The target is filamentous hemagglutinin from Pseudomonadota, possibly just one domain of it. The site is a patch of strands and loops, together with a lysine from a helix.

Target sequence: MYPKLKDQLIQENLSNIAAQDSRLAAAVNGSGTKNPNFSIGQGTSSEANQLGKAWVGDGATKTSDGLGLISADGTRVYRPPTPKDSSFATTGVQANFETYNINPVTGQRVKVSNGHLNVAD

Our starting binder, a 119-residue nanobody: QLQLVESGGGLVQPGGSLRLSCEASGSTIIPVMMAWYRQAPGKQRELVAWILVDGTAYYADSVKGRFTISRDNAKNTVYLQMNSLRPEDTAIYYCAAEVASFSTTFDHWGKGTPVTVSS

Predicted structure:
């Protein structure tokens, strides 16, 4: 796959994902900001899992800890809801919708966005 | 835990071919990216090629057109077909994998398989 065609396919995948749900659209659109961390809204644990599967798409693999999913092209990661540990508050629960750029020379993946879904059941 | 074991190295004449294999075992995790690196004596380890789960691959300029990386996800194995070998391809070849989603580099490495191309 030539680099130019690969970039086009990545953008087409993101466009298709964004069309499925406004929270996924927020995750896609937030990737163009200087702050990689942002909110994409709220949902239930069940909604997070459904959005996560849509985020990574077909052919996704599991992360090494077995808890998350990585898209087959390596550019999107879903991390399932986890409690936030804080000494000041009741725990919040968030899931993560991340994007990565890949350095084509080194293969190094660099996180460039991290959309946070607040989870409340 | 994931372990990487290379095979297929050896002694070959210039112009010859070898096929390296690297099996990822000890876990059912399929690495998102696998790679071949090589290191000649007295030189820094250099990237030869990498491949994603979806089959997208990259090659260093020095091997482009001569080497082909491929993977079989069902066997959790990556291959390097090396054709038109030259003395400068002599090195220890290492398999590498990126498994942790938060890693910015390859986090699993094999012990290497030596390749010698006689001059």
């Amino acid at each position: 796959m030539y680099p130019k065609l690969k970039d086009q396919l990545i953008q087409e995948n993101l466009s298709n994902i964004a069309a499925q749900d406004s929270r996924l659209a927020a995750a896609v659109n937030g990737s163009g900001t200087k702050n990689p961390n942002f909110s994409i809204g709220q949902g239930t644990s069940s909604e997070a899992n459904q959005l996560g599967k849509a985020w990574v798409g077909d052919g996704a693999t599991k992360t090494s800890d077995g808890l998350g999913l990585i898209s087959a092209d390596g550019t999107r990661v879903y991390r399932p809801p986890t409690p936030k540990d804080s000494s000041f508050a009741t725990t919040g629960v968030q899931a993560n919708f991340e994007t990565y750029n890949i350095n084509p020379v080194t293969g190094q993946r660099v996180k460039v966005s991290n959309g946070h879904l607040n989870v409340a059941d | 835990q994931l372990q990487l074991v290379e095979s297929g190295g050896g002694l070959v004449q210039p112009g010859g071919s070898l096929r390296l294999s690297c099996e990822a075992s000890g876990s059912t995790i399929i690495p998102v990216m696998m790679a071949w690196y090589r290191q000649a004596p007295g030189k820094q380890r250099e990237l030869v090629a990498w491949i994603l789960v979806d089959g997208t691959a990259y090659y260093a300029d020095s091997v482009k057109g001569r080497f082909t990386i491929s993977r079989d996800n069902a066997k959790n194995t990556v291959y390097l077909q090396m054709n038109s070998l030259r003395p400068e391809d002599t090195a220890i070849y290492y398999c590498a994998a990126e498994v942790a989603s938060f890693s910015t580099t390859f986090d699993h490495w094999g012990k290497g398989t030596p390749v010698t191309v006689s001059s």

Structures and outcomes here are all computational predictions, and nothing is measured experimentally. Numbering runs sequentially along each chain, without an antibody scheme. A script makes each candidate by mutating the template, meaning the best binder so far.

Q: Binder Tyr58, in CDR2, rests against target Pro104 and Val105. If p.Tyr58Ile is made, would you expect a stronger or weaker binder?

A: Far weaker, by prediction. No reliable binding pose emerges. A likely reason is that branched isoleucine cannot reproduce the ring's broad contact with this target loop.

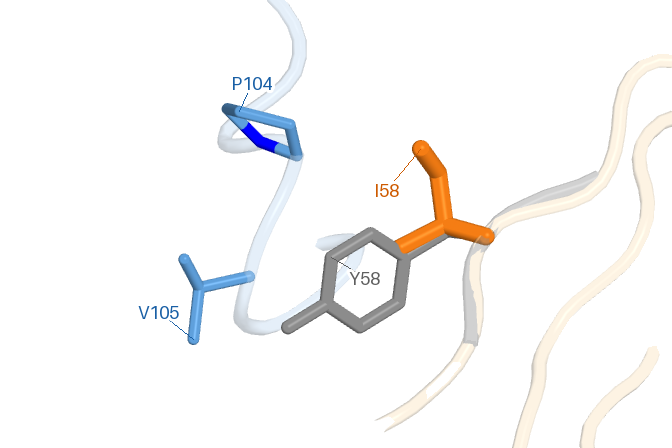
The p.Tyr58Ile site, with the old side chain gray, the new one orange, and target Pro104 and Val105 blue. In every panel, a dashed line is a polar contact in that particular model; some don't hold up in repeat predictions, and the text doesn't count them.

Q: Help me check another: p.Tyr58Leu replaces the same ring beside target Pro104 and Val105. Is this a better binder than the template?

A: No, it is predicted to be much poorer, and its placement is uncertain. Leucine branches differently from isoleucine yet fares similarly, suggesting that hydrophobicity alone is insufficient.

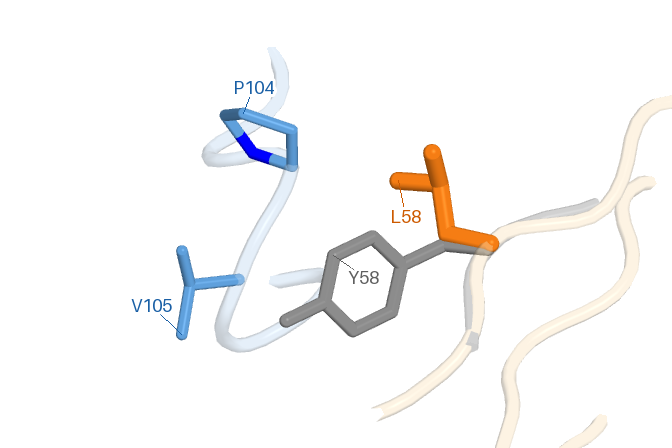
The p.Tyr58Leu site beside target Pro104 and Val105.

Q: Binder Leu52, in CDR2, touches target Asp73 and Ile102. Binder Ser101, in CDR3, touches target Thr63 and Ile70, and its backbone hydrogen-bonds to target Arg109. Should we prioritize p.Leu52Phe + p.Ser101Gly?

A: No, predicted binding falls sharply, leaving no dependable pose. Phenylalanine might crowd its neighbours, but this pair cannot separate the two mutations' effects.

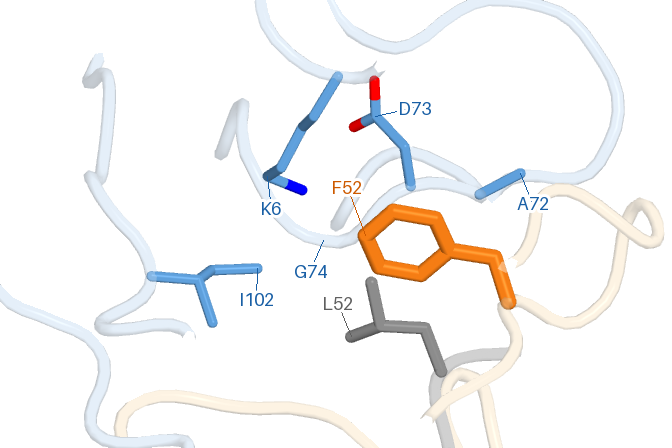
The p.Leu52Phe site with target Lys6, Ala72, Asp73, Gly74 and Ile102.

Q: Binder Asp54, in CDR2, forms a salt bridge with target Lys6, lies against target Ala72 and Asp73, and shares a backbone hydrogen bond with that alanine. Would p.Asp54His make a stronger or weaker binder?

A: Much weaker, as modelled. The binder cannot be placed with confidence. Histidine is bulkier and lacks the negative charge, so it presumably gives up the salt bridge.

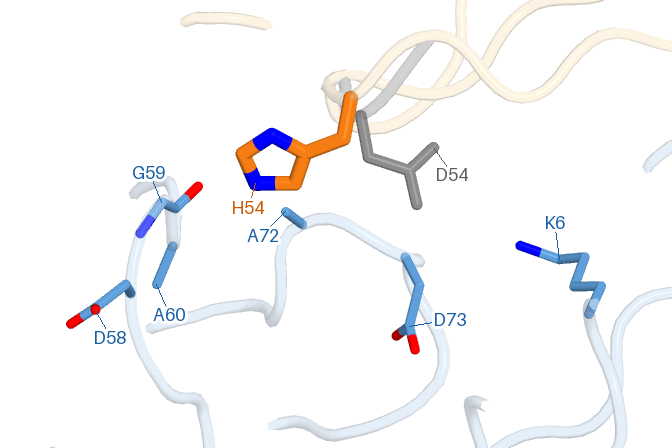
The p.Asp54His site with target residues including Lys6, Ala72 and Asp73.

Q: Nearby, binder Thr56 touches target Lys6 and hydrogen-bonds to it. Is the p.Thr56Asn candidate a better binder than the template?

A: No, it is computed to be poorer, with no trustworthy pose. Asparagine can also hydrogen-bond, so threonine's particular shape and reach may matter.

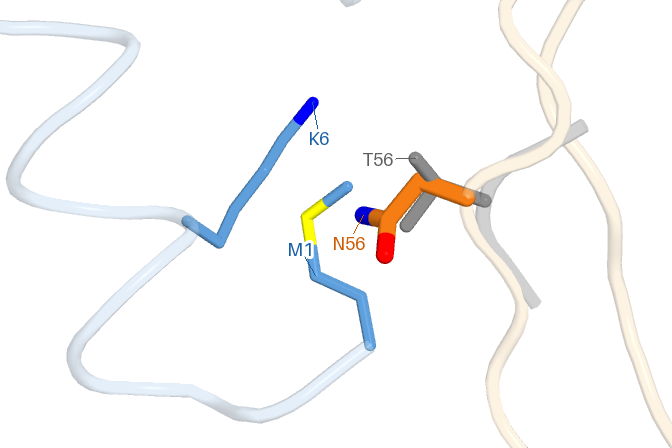
The p.Thr56Asn site near target Met1 and Lys6.

Q: In CDR3, binder Thr104 leans on target Gln108. Should p.Thr104Gly be a priority when we choose binders to make?

A: Yes, predicted binding rises, and this becomes the template. Binder Gly104 makes a backbone-to-backbone hydrogen bond with target Arg109. Binder Phe102 gains contact with target Thr63, while binder Val99 leaves target Ser64. Having no side chain probably lets the loop approach the target strand closely enough for the backbones to pair.

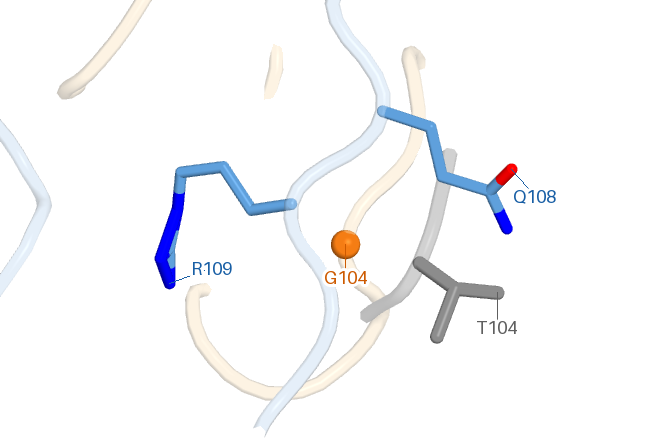
The p.Thr104Gly site with target Gln108 and Arg109.

Q: Return to binder Asp54, paired with target Lys6 and nestled against target Ala72 and Asp73. Would you call the p.Asp54Ser candidate stronger or weaker?

A: Far weaker in the prediction, with no settled pose. Small serine and larger histidine both lack the carboxylate, which points to charge as the missing ingredient.

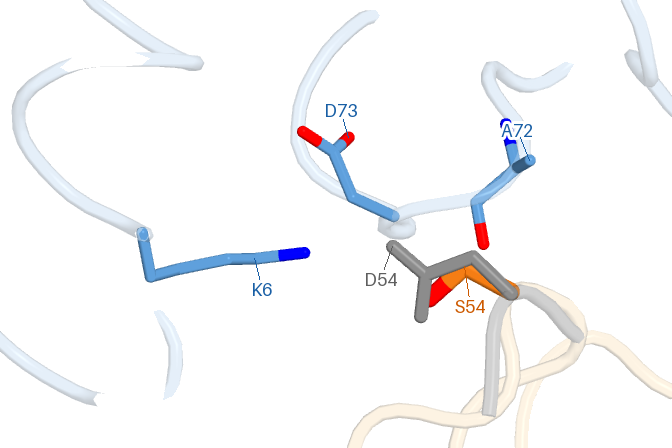
The p.Asp54Ser site with target Lys6, Ala72 and Asp73.

Q: Binder Thr56 offers target Lys6 a hydrogen bond, and p.Thr56Glu puts a negative charge there. Does this bind better than the template?

A: No, it is predicted to bind more poorly. The glutamate only grazes target Met1 and Lys6. Packing is also lost between binder Met33 and target Ile102, and between binder Glu98 and target Arg109. An opposite charge apparently cannot make up for threonine's compact fit.

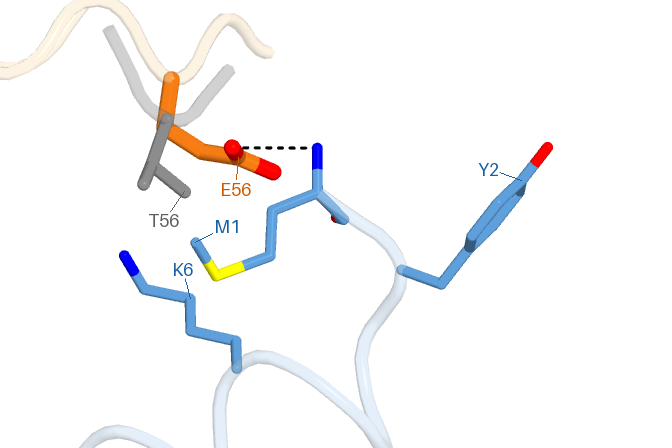
The p.Thr56Glu site with target Met1, Tyr2 and Lys6.

Q: With p.Tyr58Gly, the binder side chain lying on target Pro104 and Val105 is removed. Should we prioritize it?

A: No, computed binding drops steeply, and the pose is unresolved. Glycine presumably leaves nothing to cover those two residues.

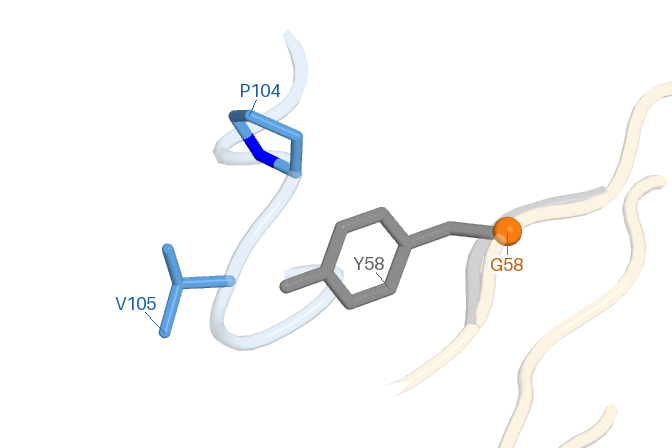
The p.Tyr58Gly site beside target Pro104 and Val105.

Q: Binder Glu98, in CDR3, lies against target Arg109 and forms a salt bridge with it. If we make p.Glu98Ser, is the result stronger or weaker?

A: Much weaker, by prediction, and no convincing complex appears. Serine is short and neutral, so the lost charge pair is the likely cause.

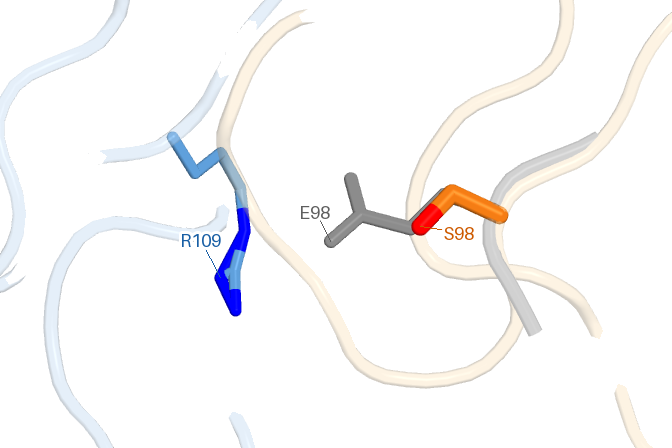
The p.Glu98Ser site with target Arg109.

Q: Also in CDR3, binder Ala100 just brushes target Ser64, while binder Phe102 contacts target Thr63 and Arg79. Is p.Ala100Gly + p.Phe102Tyr better than the template?

A: No, it is modelled as a far poorer binder, without a reliable pose. One mutation frees the backbone and the other adds a hydroxyl, and this candidate alone cannot tell us which is responsible.

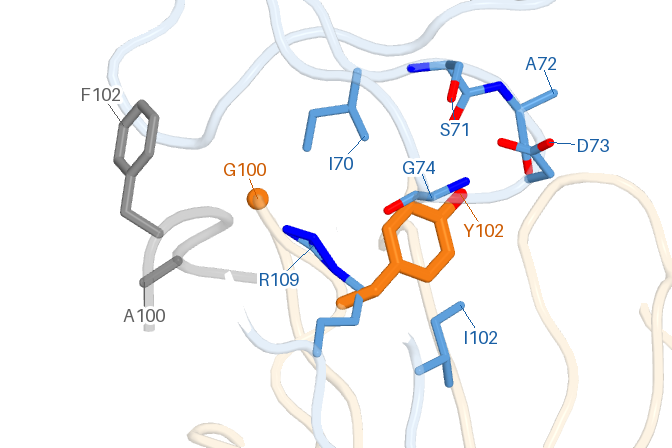
The p.Ala100Gly + p.Phe102Tyr sites with target residues including Ile70, Asp73, Ile102 and Arg109.

Q: Binder Gly104 pairs its backbone with that of target Arg109. Would you prioritize p.Gly104Tyr?

A: No, expected binding falls a long way, and the binder's position is uncertain. A large ring plausibly obstructs the close approach that glycine allows, consistent with glycine also outdoing threonine.

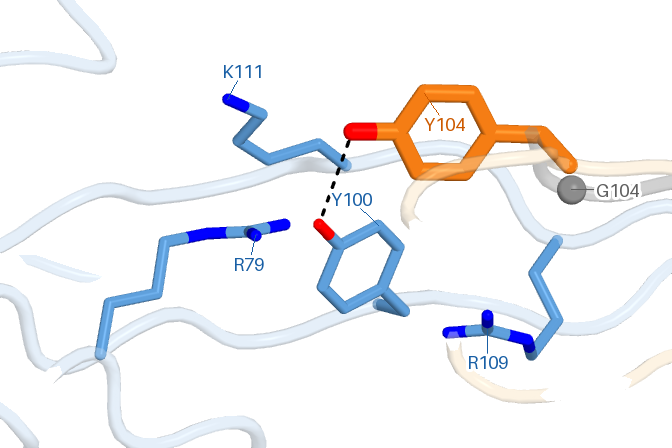
The p.Gly104Tyr site with target Arg79, Tyr100, Arg109 and Lys111.

Q: Suppose p.Tyr58Asn puts a polar amide where the binder's ring meets target Pro104 and Val105. Stronger or weaker?

A: Far weaker, as computed, with no well-defined pose. Asparagine retains hydrogen-bonding ability but probably offers too little nonpolar surface.

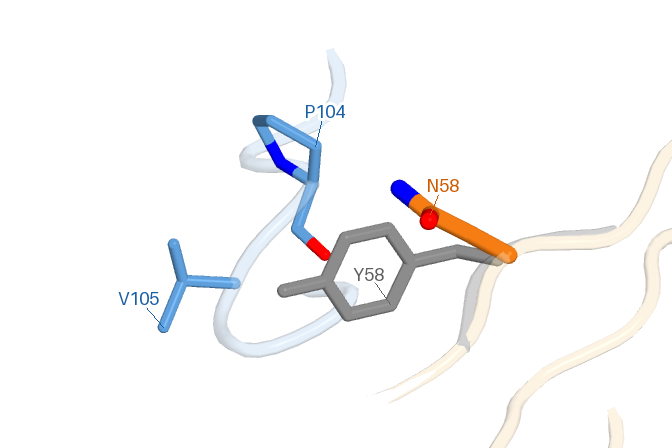
The p.Tyr58Asn site beside target Pro104 and Val105.

Q: Binder Ala100 makes only glancing contact with target Ser64. Is p.Ala100Gly by itself a better binder than the template?

A: Yes, it is predicted to be far better, and it joins p.Thr104Gly in the template. Binder Gly100 and Val99 both form backbone-to-backbone hydrogen bonds with target Ser64, which the valine also rests against, and binder Thr105 meets target Gln108. In exchange, binder Ser101 and Phe102 leave target Thr63, and that serine loses its bond to target Arg109.

Glycine probably lets CDR3 bend into a better fit. Since the same mutation fares so badly alongside p.Phe102Tyr, the tyrosine now looks responsible for that earlier result.

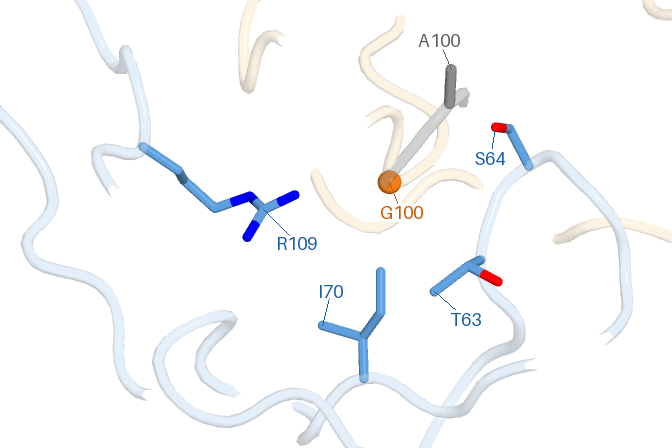
The p.Ala100Gly site with target Thr63, Ser64, Ile70 and Arg109.

Q: Binder Tyr58 still covers target Pro104 and Val105, and binder Phe102 sits against target Arg79. Should we prioritize p.Tyr58Ser + p.Phe102Tyr?

A: No, predicted binding falls greatly, and no credible pose remains. Earlier candidates cast suspicion on changes at both positions, so either could contribute.

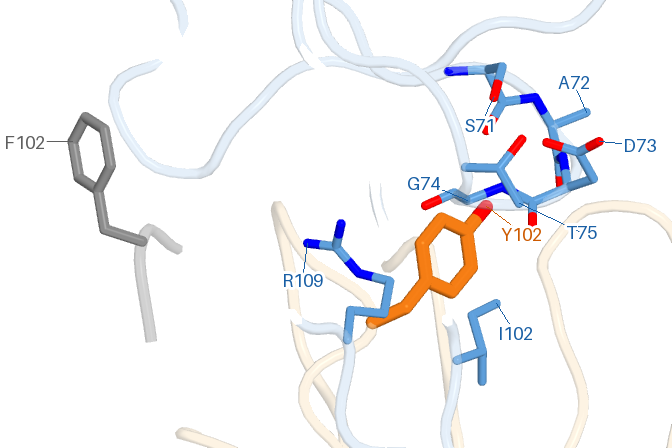
The p.Phe102Tyr site with target residues including Ala72, Asp73, Ile102 and Arg109.

Q: Binder Trp50, in CDR2, spans target Ile102, Pro104 and Gly107 and hydrogen-bonds to the proline's backbone. Binder Phe102 touches target Arg79. Is p.Trp50Asn + p.Phe102Tyr stronger or weaker?

A: Much weaker in the model, with its placement in doubt. Losing tryptophan's broad ring could be costly, but the accompanying tyrosine prevents us from isolating that cost.

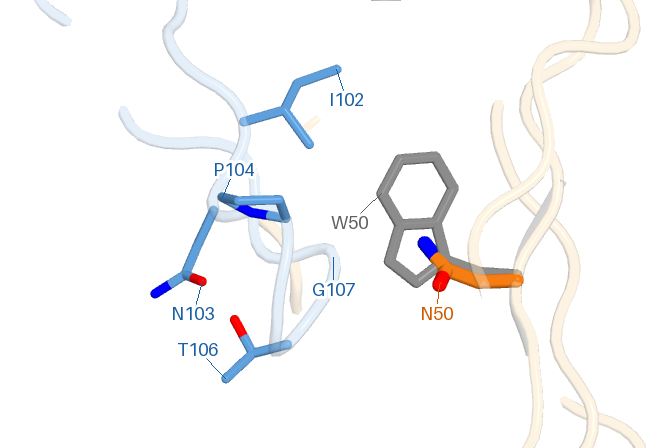
The p.Trp50Asn site with target residues including Ile102, Pro104 and Gly107.

Q: Check p.Tyr58Ser on its own with me, at the binder's contact with target Pro104 and Val105. Is it better than the template?

A: No, it is predicted to be a far poorer binder. The serine does hydrogen-bond to the backbone of target Pro104, but the ring's packing is gone. Binder Val99 also loses its bond and packing with target Ser64, and binder Thr105 leaves target Gln108. A new hydrogen bond seems a poor trade for the aromatic surface.

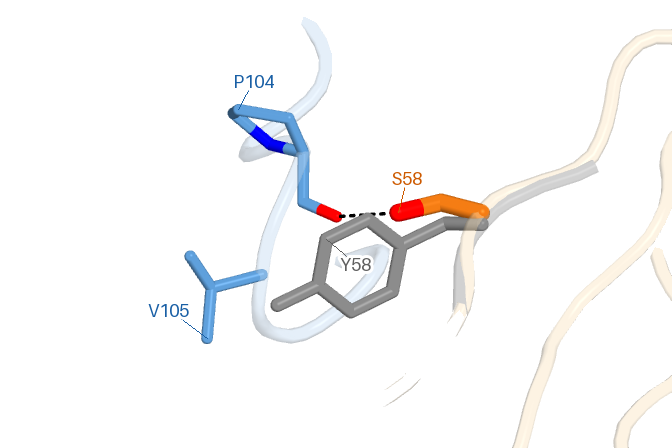
The p.Tyr58Ser site beside target Pro104 and Val105.

Q: Binder Ser101 now scarcely reaches target Ser64 and Arg109, while binder Thr105, also in CDR3, rests on target Gln108. Should we prioritize p.Ser101Gly + p.Thr105Arg?

A: Yes, predicted binding rises, and both mutations enter the template. The backbone of binder Gly101 hydrogen-bonds to target Arg109, whereas binder Arg105 finds no lasting partner on the target. Binder Met33 gains contact with target Arg109 and binder Phe102 with target Thr63, while binder Val99 loses its bond and packing with target Ser64. Added flexibility may help the loop settle around the target arginine, but neither mutation is tested alone, so the credit belongs to the pair.

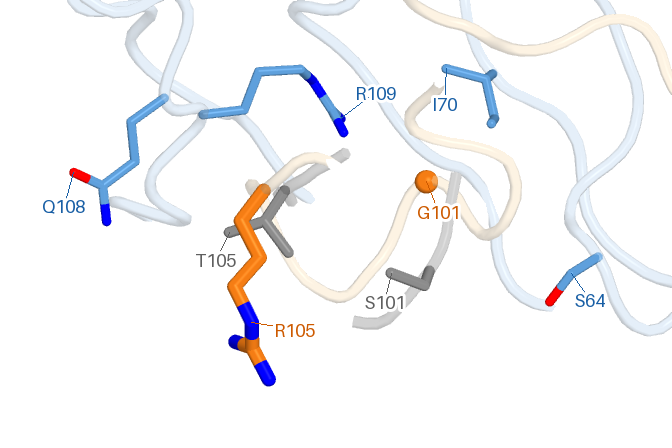
The p.Ser101Gly + p.Thr105Arg sites with target Ser64, Ile70, Gln108 and Arg109.

The best design overall carries p.Ala100Gly + p.Ser101Gly + p.Thr104Gly + p.Thr105Arg, all in CDR3. It is predicted to bind far better than the starting nanobody, and its interface is modelled with confidence.

Its sequence: QLQLVESGGGLVQPGGSLRLSCEASGSTIIPVMMAWYRQAPGKQRELVAWILVDGTAYYADSVKGRFTISRDNAKNTVYLQMNSLRPEDTAIYYCAAEVGGFSGRFDHWGKGTPVTVSS

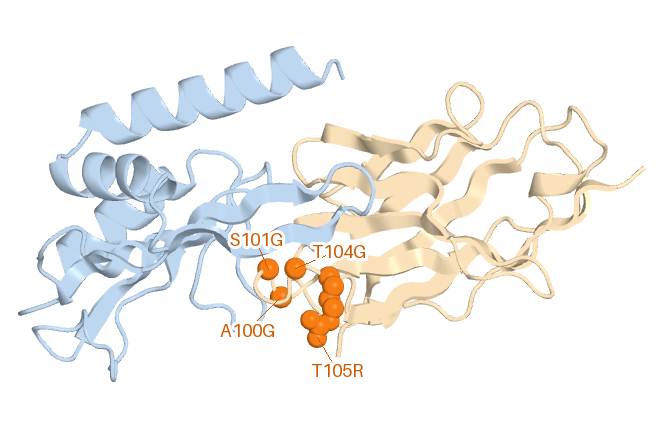
The whole final complex, with the target pale blue, the binder pale orange, and side chains that differ from the start as orange spheres.

So what does this target want from a binder? The predictions favor acidic side chains facing its positive charges, with binder Asp54 at target Lys6 and binder Glu98 at target Arg109. Beside the lysine, they prefer the binder's compact Thr56 to asparagine or glutamate.

They also favor keeping the binder's aromatic Tyr58 over target Pro104 and Val105, where aliphatic, small and polar replacements all do much worse. Binder Phe102, against target Thr63 and Arg79, appears best without an added hydroxyl, though the contacts do not explain why. Binder Trp50 and Leu52 supply hydrophobic packing around target Ile102 and seem worth retaining, although each is mutated only as part of a pair.

In CDR3, the predictions favor glycine at binder positions 100 and 104, where the backbone bonds to target Ser64 and Arg109 respectively. Glycine at binder position 101 is supported only together with arginine at 105. The changes to avoid are neutralizing either acid, removing the ring at binder position 58, and adding bulk where the CDR3 backbone meets the target.